Designing a minibinder against a 4Fe-4S dicluster domain-containing protein

The target is a 4Fe-4S dicluster domain-containing protein from Pseudomonadota.

Target sequence: MSLAASSSRRRGEPDLIHTVIKEPTMAMKIIADECTACGDCKPACPTKSITEKGGVFRIAADTCTECDGDADSPQCLAVCPAGDNCIVYL

Starting binder sequence: QPNMSEEEIILRILIRQLRRILRRKARRIRRQNRRRGNGGGGEEKFYKQLRRVVRRIVRQQPAPIRNLSPAAVERLTDEVFREVMRQ

Predicted complex (target, then binder):
């Protein structure tokens, strides 16, 4: 049996060959139903990735770093009164 | 081995890449948990965190990874967990 890759990438299944594992998002997520809306997570975020609108707090996954380089652990999680039930790894 | 389909070979390569990424993520989560001072119940909490993350990451991938069976996802989770806990 000859692999499609051995016949070069001109044919075969280029979608599978070009498909690599997507880099996962390195971010935290707020579970809205568990959030008490205390607001303490927002000033604790070193990348200013947490926004509030109408009492709803959200973490911007594209700017959140899980505090890598700024703190030893996610500071939003550290200050959240609902703890690990509310703020989870994304 | 010469009898594996091309799809099986590609899947093996993708799973190997995925496992490497998952181990890196798992080690980071565990390090962060330990810095928060989790006690003797910390392994169960870490496993639950890892299971959630593995399921999410698998679903975000293109086929064929996205289509892994629940049993395969659980085995992947268990393997990553055991490897990380050895350190």
């Amino acid at each position: 049996m000859s692999l499609a890759a051995s016949s070069s990438r001109r044919r075969g299944e280029p979608d599978l060959i070009h498909t690599v594992i997507k880099e996962p998002t390195m971010a935290m997520k707020i579970i809205a139903d568990e959030c008490t809306a205390c607001g303490d997570c927002k000033p604790a975020c070193p990348t200013k990735s947490i926004t509030e609108k109408g009492g709803v707090f959200r973490i911007a996954a594209d700017t959140c770093t899980e505090c890598d380089g700024d703190a030893d652990s996610p500071q939003c999680l550290a200050v959240c009164p609902a703890g690990d039930n509310c703020i989870v790894y994304l | 081995q010469p009898n594996m389909s091309e799809e099986e070979i590609i899947l093996r390569i993708l799973i190997r890449q995925l496992r490497r990424i998952l181990r890196r993520k798992a080690r980071r989560i565990r390090r962060q948990n330990r810095r928060r001072g989790n006690g003797g119940g910390g392994e169960e909490k870490f496993y639950k965190q890892l299971r959630r993350v593995v399921r999410r990451i698998v679903r975000q991938q293109p086929a064929p990874i996205r289509n892994l069976s629940p049993a395969a996802v659980e085995r992947l989770t268990d393997e990553v967990f055991r490897e990380v806990m050895r350190q």

All structures and binding outcomes here are computed rather than measured.

The first variant is R56→H, in the binder's second helix, where arginine rests against target L90 and hydrogen-bonds to its backbone. The predicted verdict is stabilizing for binding, and the variant becomes the baseline, the design on which further changes are made. Histidine still touches L90 but gives up the hydrogen bond, so the contacts do not explain the gain.

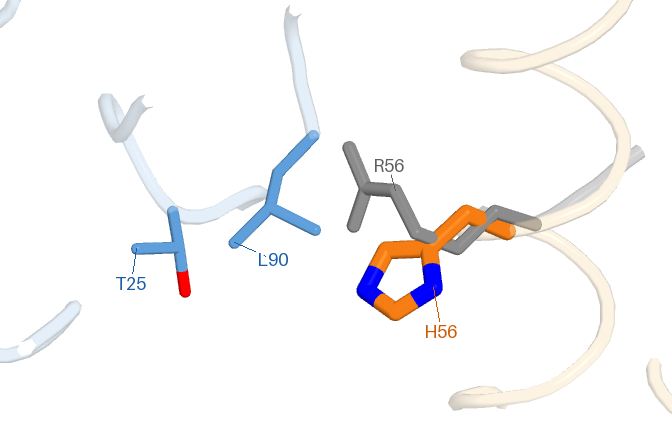
R56→H near target T25 and L90, with the old side chain gray, the new one orange and target residues blue. Dashes in these pictures mark polar contacts in a single prediction; the text counts only contacts that most of the models share.

L18→M changes a first-helix leucine that lies against target I21. Relative to the baseline, predicted binding is essentially unchanged, and leucine stays. Methionine meets the same residue, suggesting that either hydrophobic side chain serves, although binder R28 loses its salt bridge to target D68.

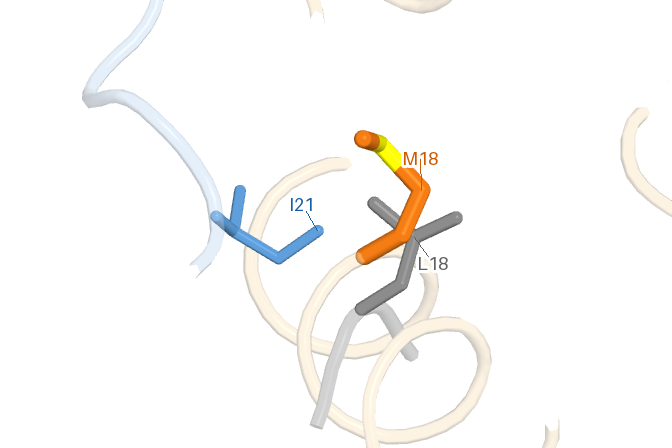
L18→M beside target I21.

E7→H replaces a first-helix glutamate that has no lasting contact with the target. According to the prediction, this variant binds about as well as the baseline, and it is not kept. Histidine does not engage the target either, which probably explains why removing the charge matters so little.

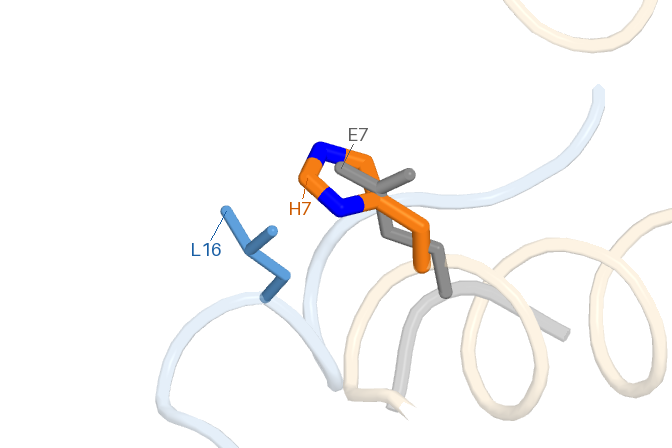
E7→H, shown with target L16.

R52→F changes a second-helix arginine that touches target V88 and sits near the like charge of target K29. The computed verdict is strongly destabilizing for binding, so arginine remains. Phenylalanine lies against target L90 instead, and binder R36 loses its salt bridge to target D84. Any relief of charge repulsion seems to be outweighed by these shifts.

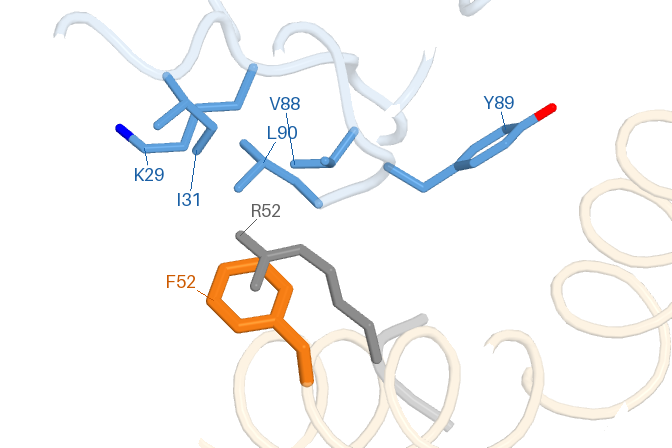
R52→F among target K29, I31, V88, Y89 and L90.

R36→Y alters a first-helix arginine that contacts target S73 and L77 and pairs with target D84. Compared with the baseline, modelled binding deteriorates, and the change is dropped. Tyrosine retains only the S73 contact. Its neutral hydroxyl cannot form a salt bridge, a likely reason for the decline.

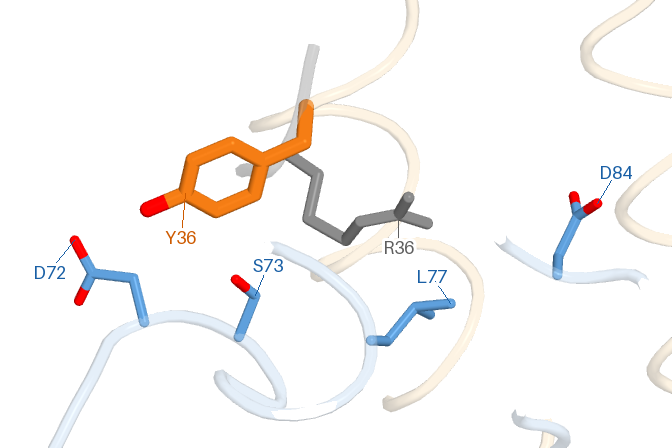
R36→Y with target D72, S73, L77 and D84.

R36→F replaces the same arginine, the partner of target S73, L77 and D84. The prediction has this variant binding worse than the baseline, so R36 stays. Phenylalanine keeps S73 and L77 and also reaches target A78. Both aromatic replacements forfeit the D84 salt bridge, which suggests that added nonpolar contact cannot make up for the charge here.

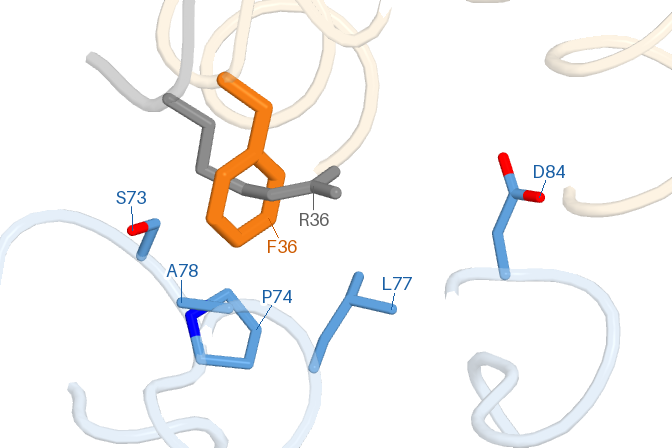
R36→F with target S73, P74, L77, A78 and D84.

I21→V shortens the binder's I21, in the first helix, which touches the target's own I21 and P24. The change is predicted to be stabilizing for binding and joins H56 in the baseline. Valine touches only P24, while binder R28 gains a hydrogen bond to the backbone of target E66. The smaller side chain may let the helix settle more favorably.

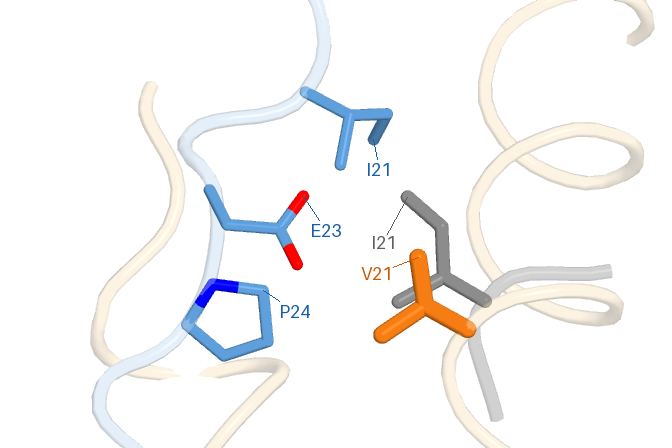
Binder I21→V facing target I21, E23 and P24.

I29→L changes a first-helix isoleucine that sits against target Y89. Relative to the baseline, predicted binding deteriorates sharply, and isoleucine is retained. The variant cannot be placed reliably on the target, so there are no new contacts to interpret. Since leucine has the same size but branches farther from the backbone, shape may be what matters.

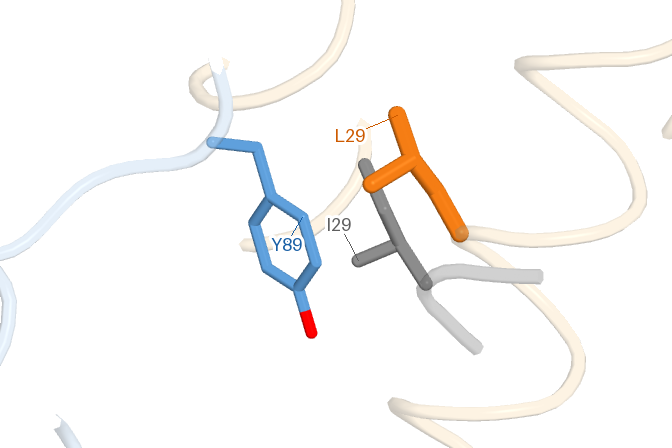
I29→L beside target Y89.

I29→V trims a carbon from that same neighbor of target Y89. According to the prediction, the variant binds worse than the baseline, and it is set aside. Valine still reaches Y89, but binder K25 and V53 lose their hold on target L90. Valine branches as isoleucine does, which may be why it costs less than leucine, yet it appears too short to substitute fully.

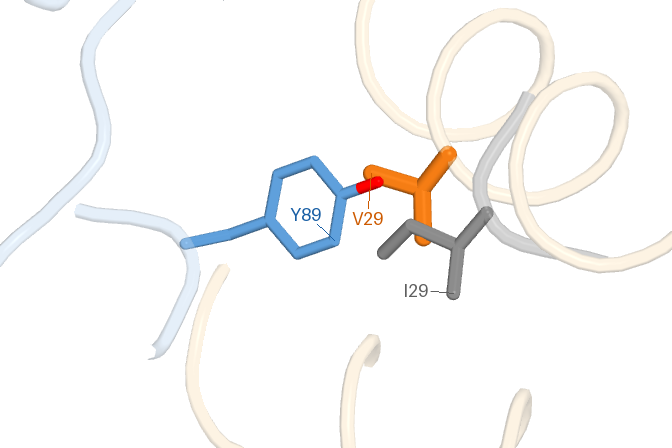
I29→V beside target Y89.

Q32→V replaces a first-helix glutamine that lies along target S73 and P74 and hydrogen-bonds to target Y89. The computed verdict is neutral for binding, and glutamine stays. Valine preserves the S73 and P74 contacts without the hydrogen bond. New hydrogen bonds elsewhere, from binder R35 to the target D72 backbone and from binder Q60 to target T25, may compensate.

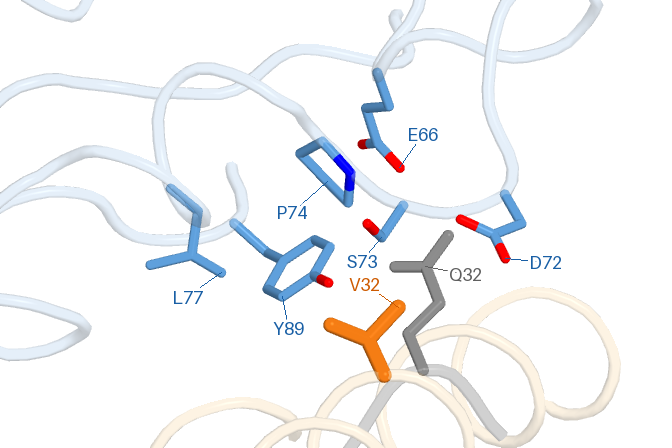
Q32→V among target E66, S73, P74 and Y89.

K25→A changes a first-helix lysine that touches target M26, forms a salt bridge with target E66 and hydrogen-bonds to the backbone of target L90. Against the baseline, expected binding falls steeply, so lysine is kept. Alanine only grazes M26. Binder V53 and I57 pick up contact with that methionine, but this apparently cannot replace a long, charged side chain linking separate target loops.

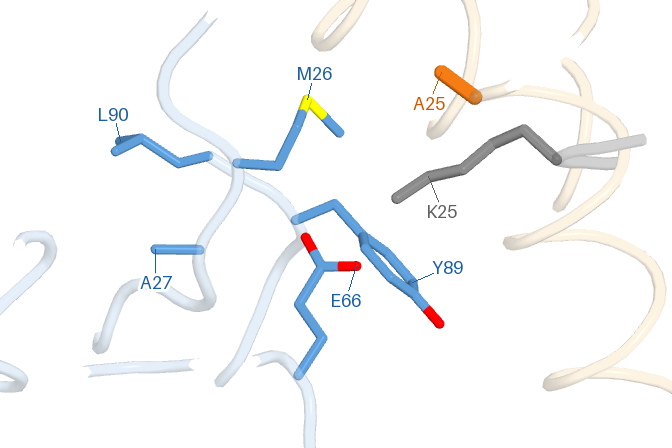
K25→A with target M26, E66 and L90.

R28→V replaces a first-helix arginine that forms salt bridges with target E66 and D68 and hydrogen-bonds to the E66 backbone. The variant is predicted to bind far worse than the baseline and is discarded. Valine makes no persistent target contact, and binder K25 loses its bond to target L90. This acidic loop seems to call for both reach and positive charge.

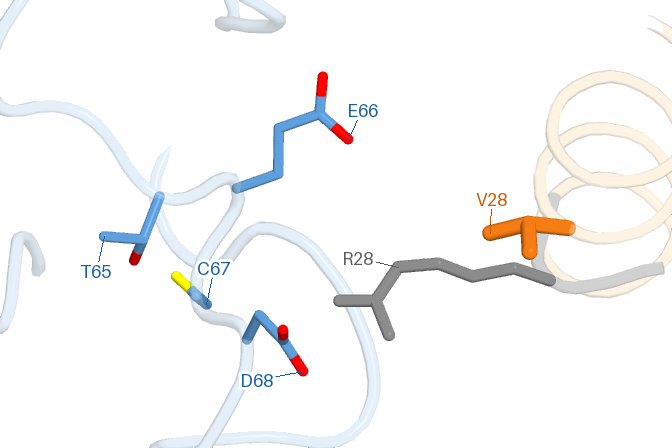
R28→V opposite target T65, E66, C67 and D68.

I57→F changes a second-helix isoleucine resting on target P24. The predicted verdict is strongly stabilizing for binding, and F57 enters the baseline alongside V21 and H56. The ring spans target I21, E23 and P24, and binder K25 and H56 gain hydrogen bonds to target T25. Broader coverage of this loop probably outweighs the contacts that binder L14 and Q17 lose around target V20 and I21.

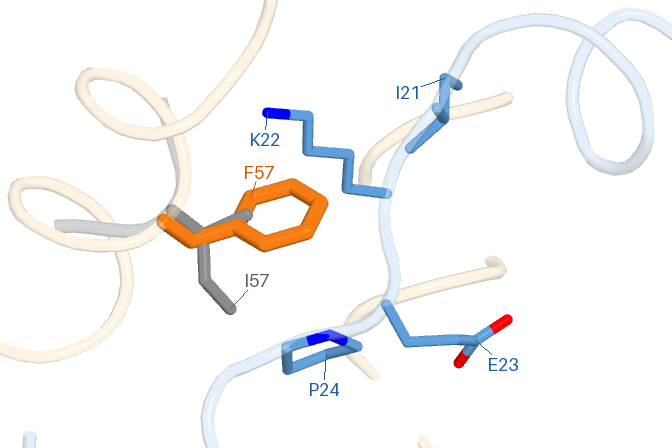
I57→F with target I21, K22, E23 and P24, the old binder laid onto the new pose.

Q32→R changes the glutamine that now hydrogen-bonds to target Y89 and the target E66 backbone while touching target S73 and P74. Relative to the baseline, computed binding deteriorates, and Q32 remains. Arginine adds a salt bridge to E66 and a bond to the target D72 backbone, but loses Y89. Binder R35 and R36 also lose some contact with this loop, so the larger residue may crowd its neighbors in a way valine did not.

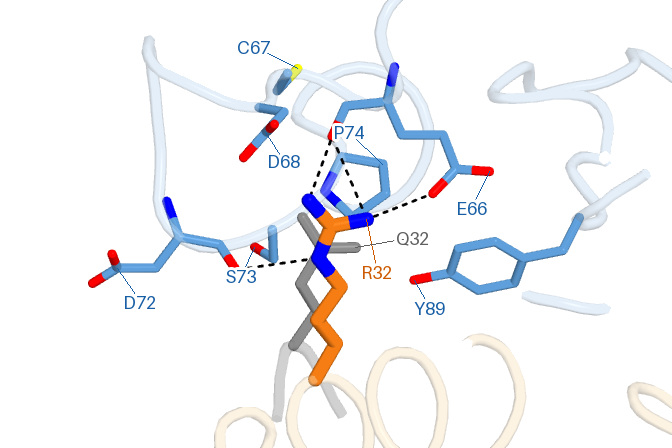
Q32→R among target E66, D72, S73, P74 and Y89.

I29→Y puts an aromatic ring in place of the isoleucine against target Y89. According to the prediction, the variant binds far worse than the baseline, and it is dropped. Tyrosine still meets Y89, but binder V21 shifts from target P24 to E23, and binder Q32 loses its bond to target E66. The extra bulk plausibly displaces the helix.

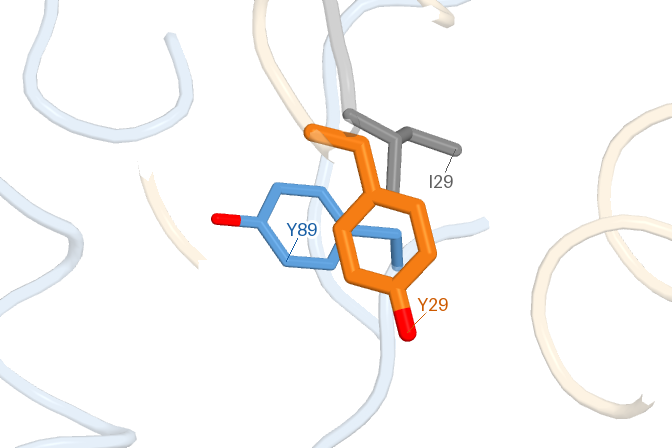
I29→Y beside target Y89.

L18→V shortens the first-helix leucine next to target I21. The modelled effect is neutral for binding, so the baseline stands. Valine keeps that contact, as methionine did, suggesting a position that accepts hydrophobic side chains of several shapes.

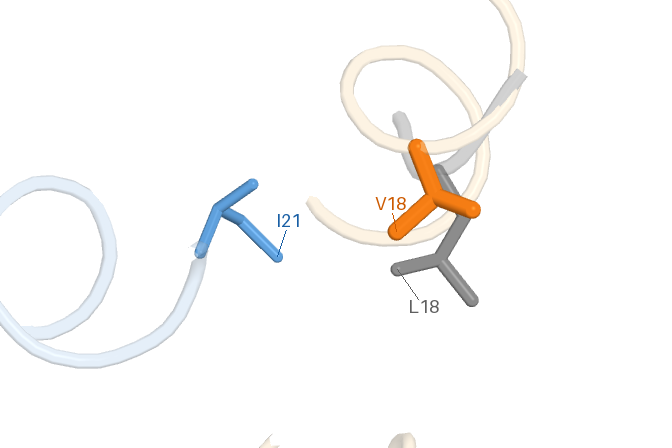
L18→V beside target I21.

Q49→W replaces a second-helix glutamine that leans on target Y89. Compared with the baseline, predicted binding deteriorates greatly, and glutamine stays. No dependable bound arrangement emerges, leaving the cause uncertain. Tryptophan may simply be too large for the space around Y89.

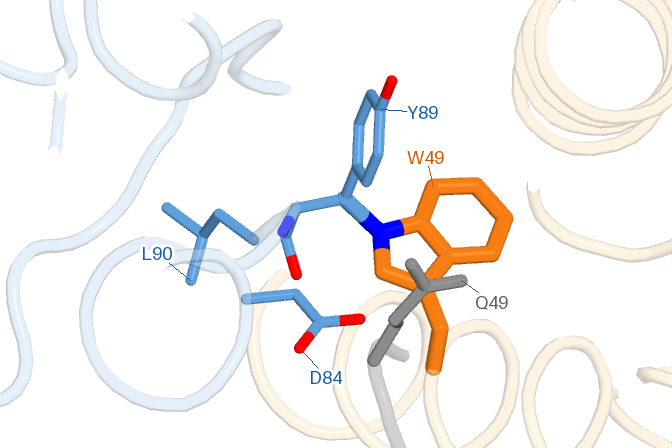
Q49→W with target D84, Y89 and L90.

H56→M changes the histidine that now hydrogen-bonds to target T25 and touches target L90. The prediction has this variant binding far worse than the baseline, so histidine is retained. Methionine holds neither contact. With histidine also favored over arginine, a compact polar ring appears to suit this site better than a long, flexible chain.

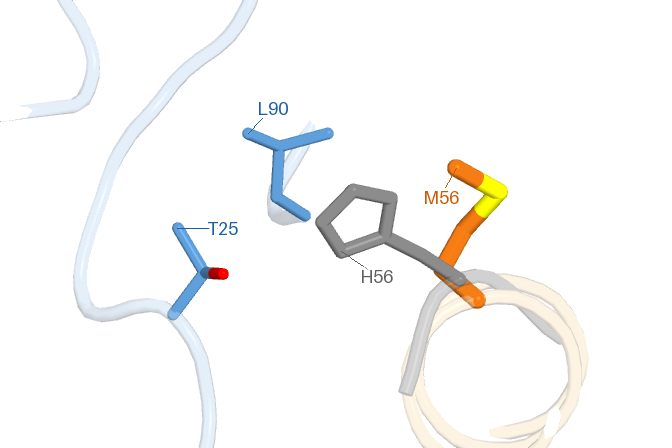
H56→M near target T25 and L90.

R35→N replaces a first-helix arginine that lies against target D72 and forms a salt bridge with it. The predicted verdict is neutral for binding, and the change is not carried forward. Asparagine stays in contact with D72 and hydrogen-bonds to its backbone, which may offset the lost charge pair.

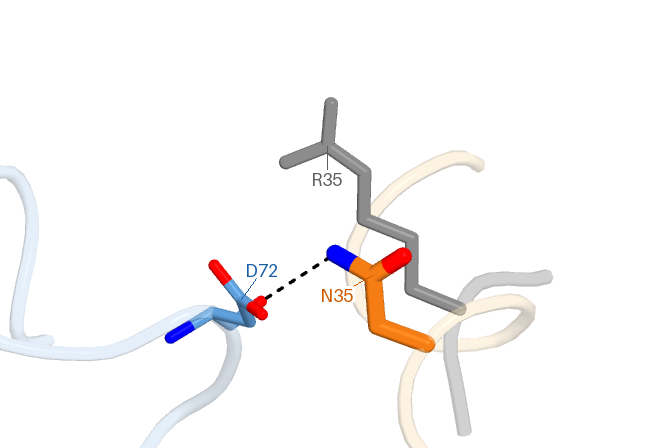
R35→N beside target D72.

The best design overall is I21→V + R56→H + I57→F. It is predicted to bind far better than the starting design, and its interface is modelled with confidence.

Final binder sequence: QPNMSEEEIILRILIRQLRRVLRRKARRIRRQNRRRGNGGGGEEKFYKQLRRVVRHFVRQQPAPIRNLSPAAVERLTDEVFREVMRQ

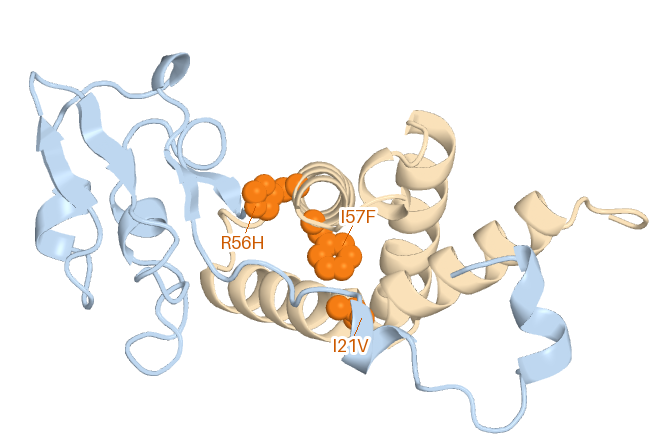
The final complex, with the target pale blue, the binder pale orange and side chains that differ from the start as orange spheres.

The predictions favor a binder that meets the target's acidic loops with long, positive side chains: K25 for target E66, R28 for target E66 and D68, and R36 for target D84. Along the target loop from I21 to T25, they favor a small hydrophobic valine at binder position 21, a hydrogen-bonding histidine at 56 and, above all, an aromatic phenylalanine at 57. Against the target strand at V88 and Y89, they favor keeping binder I29, Q49 and R52, with isoleucine preferred to every alternative tried at 29.

Binder positions 7, 18 and 35 tolerate the changes tried, and 32 accepts valine but fares worse with arginine. The predictions argue against removing the positive charges at binder 25, 28, 36 and 52, replacing the binder's H56 with a flexible nonpolar chain, or placing bulky rings beside target V88 and Y89.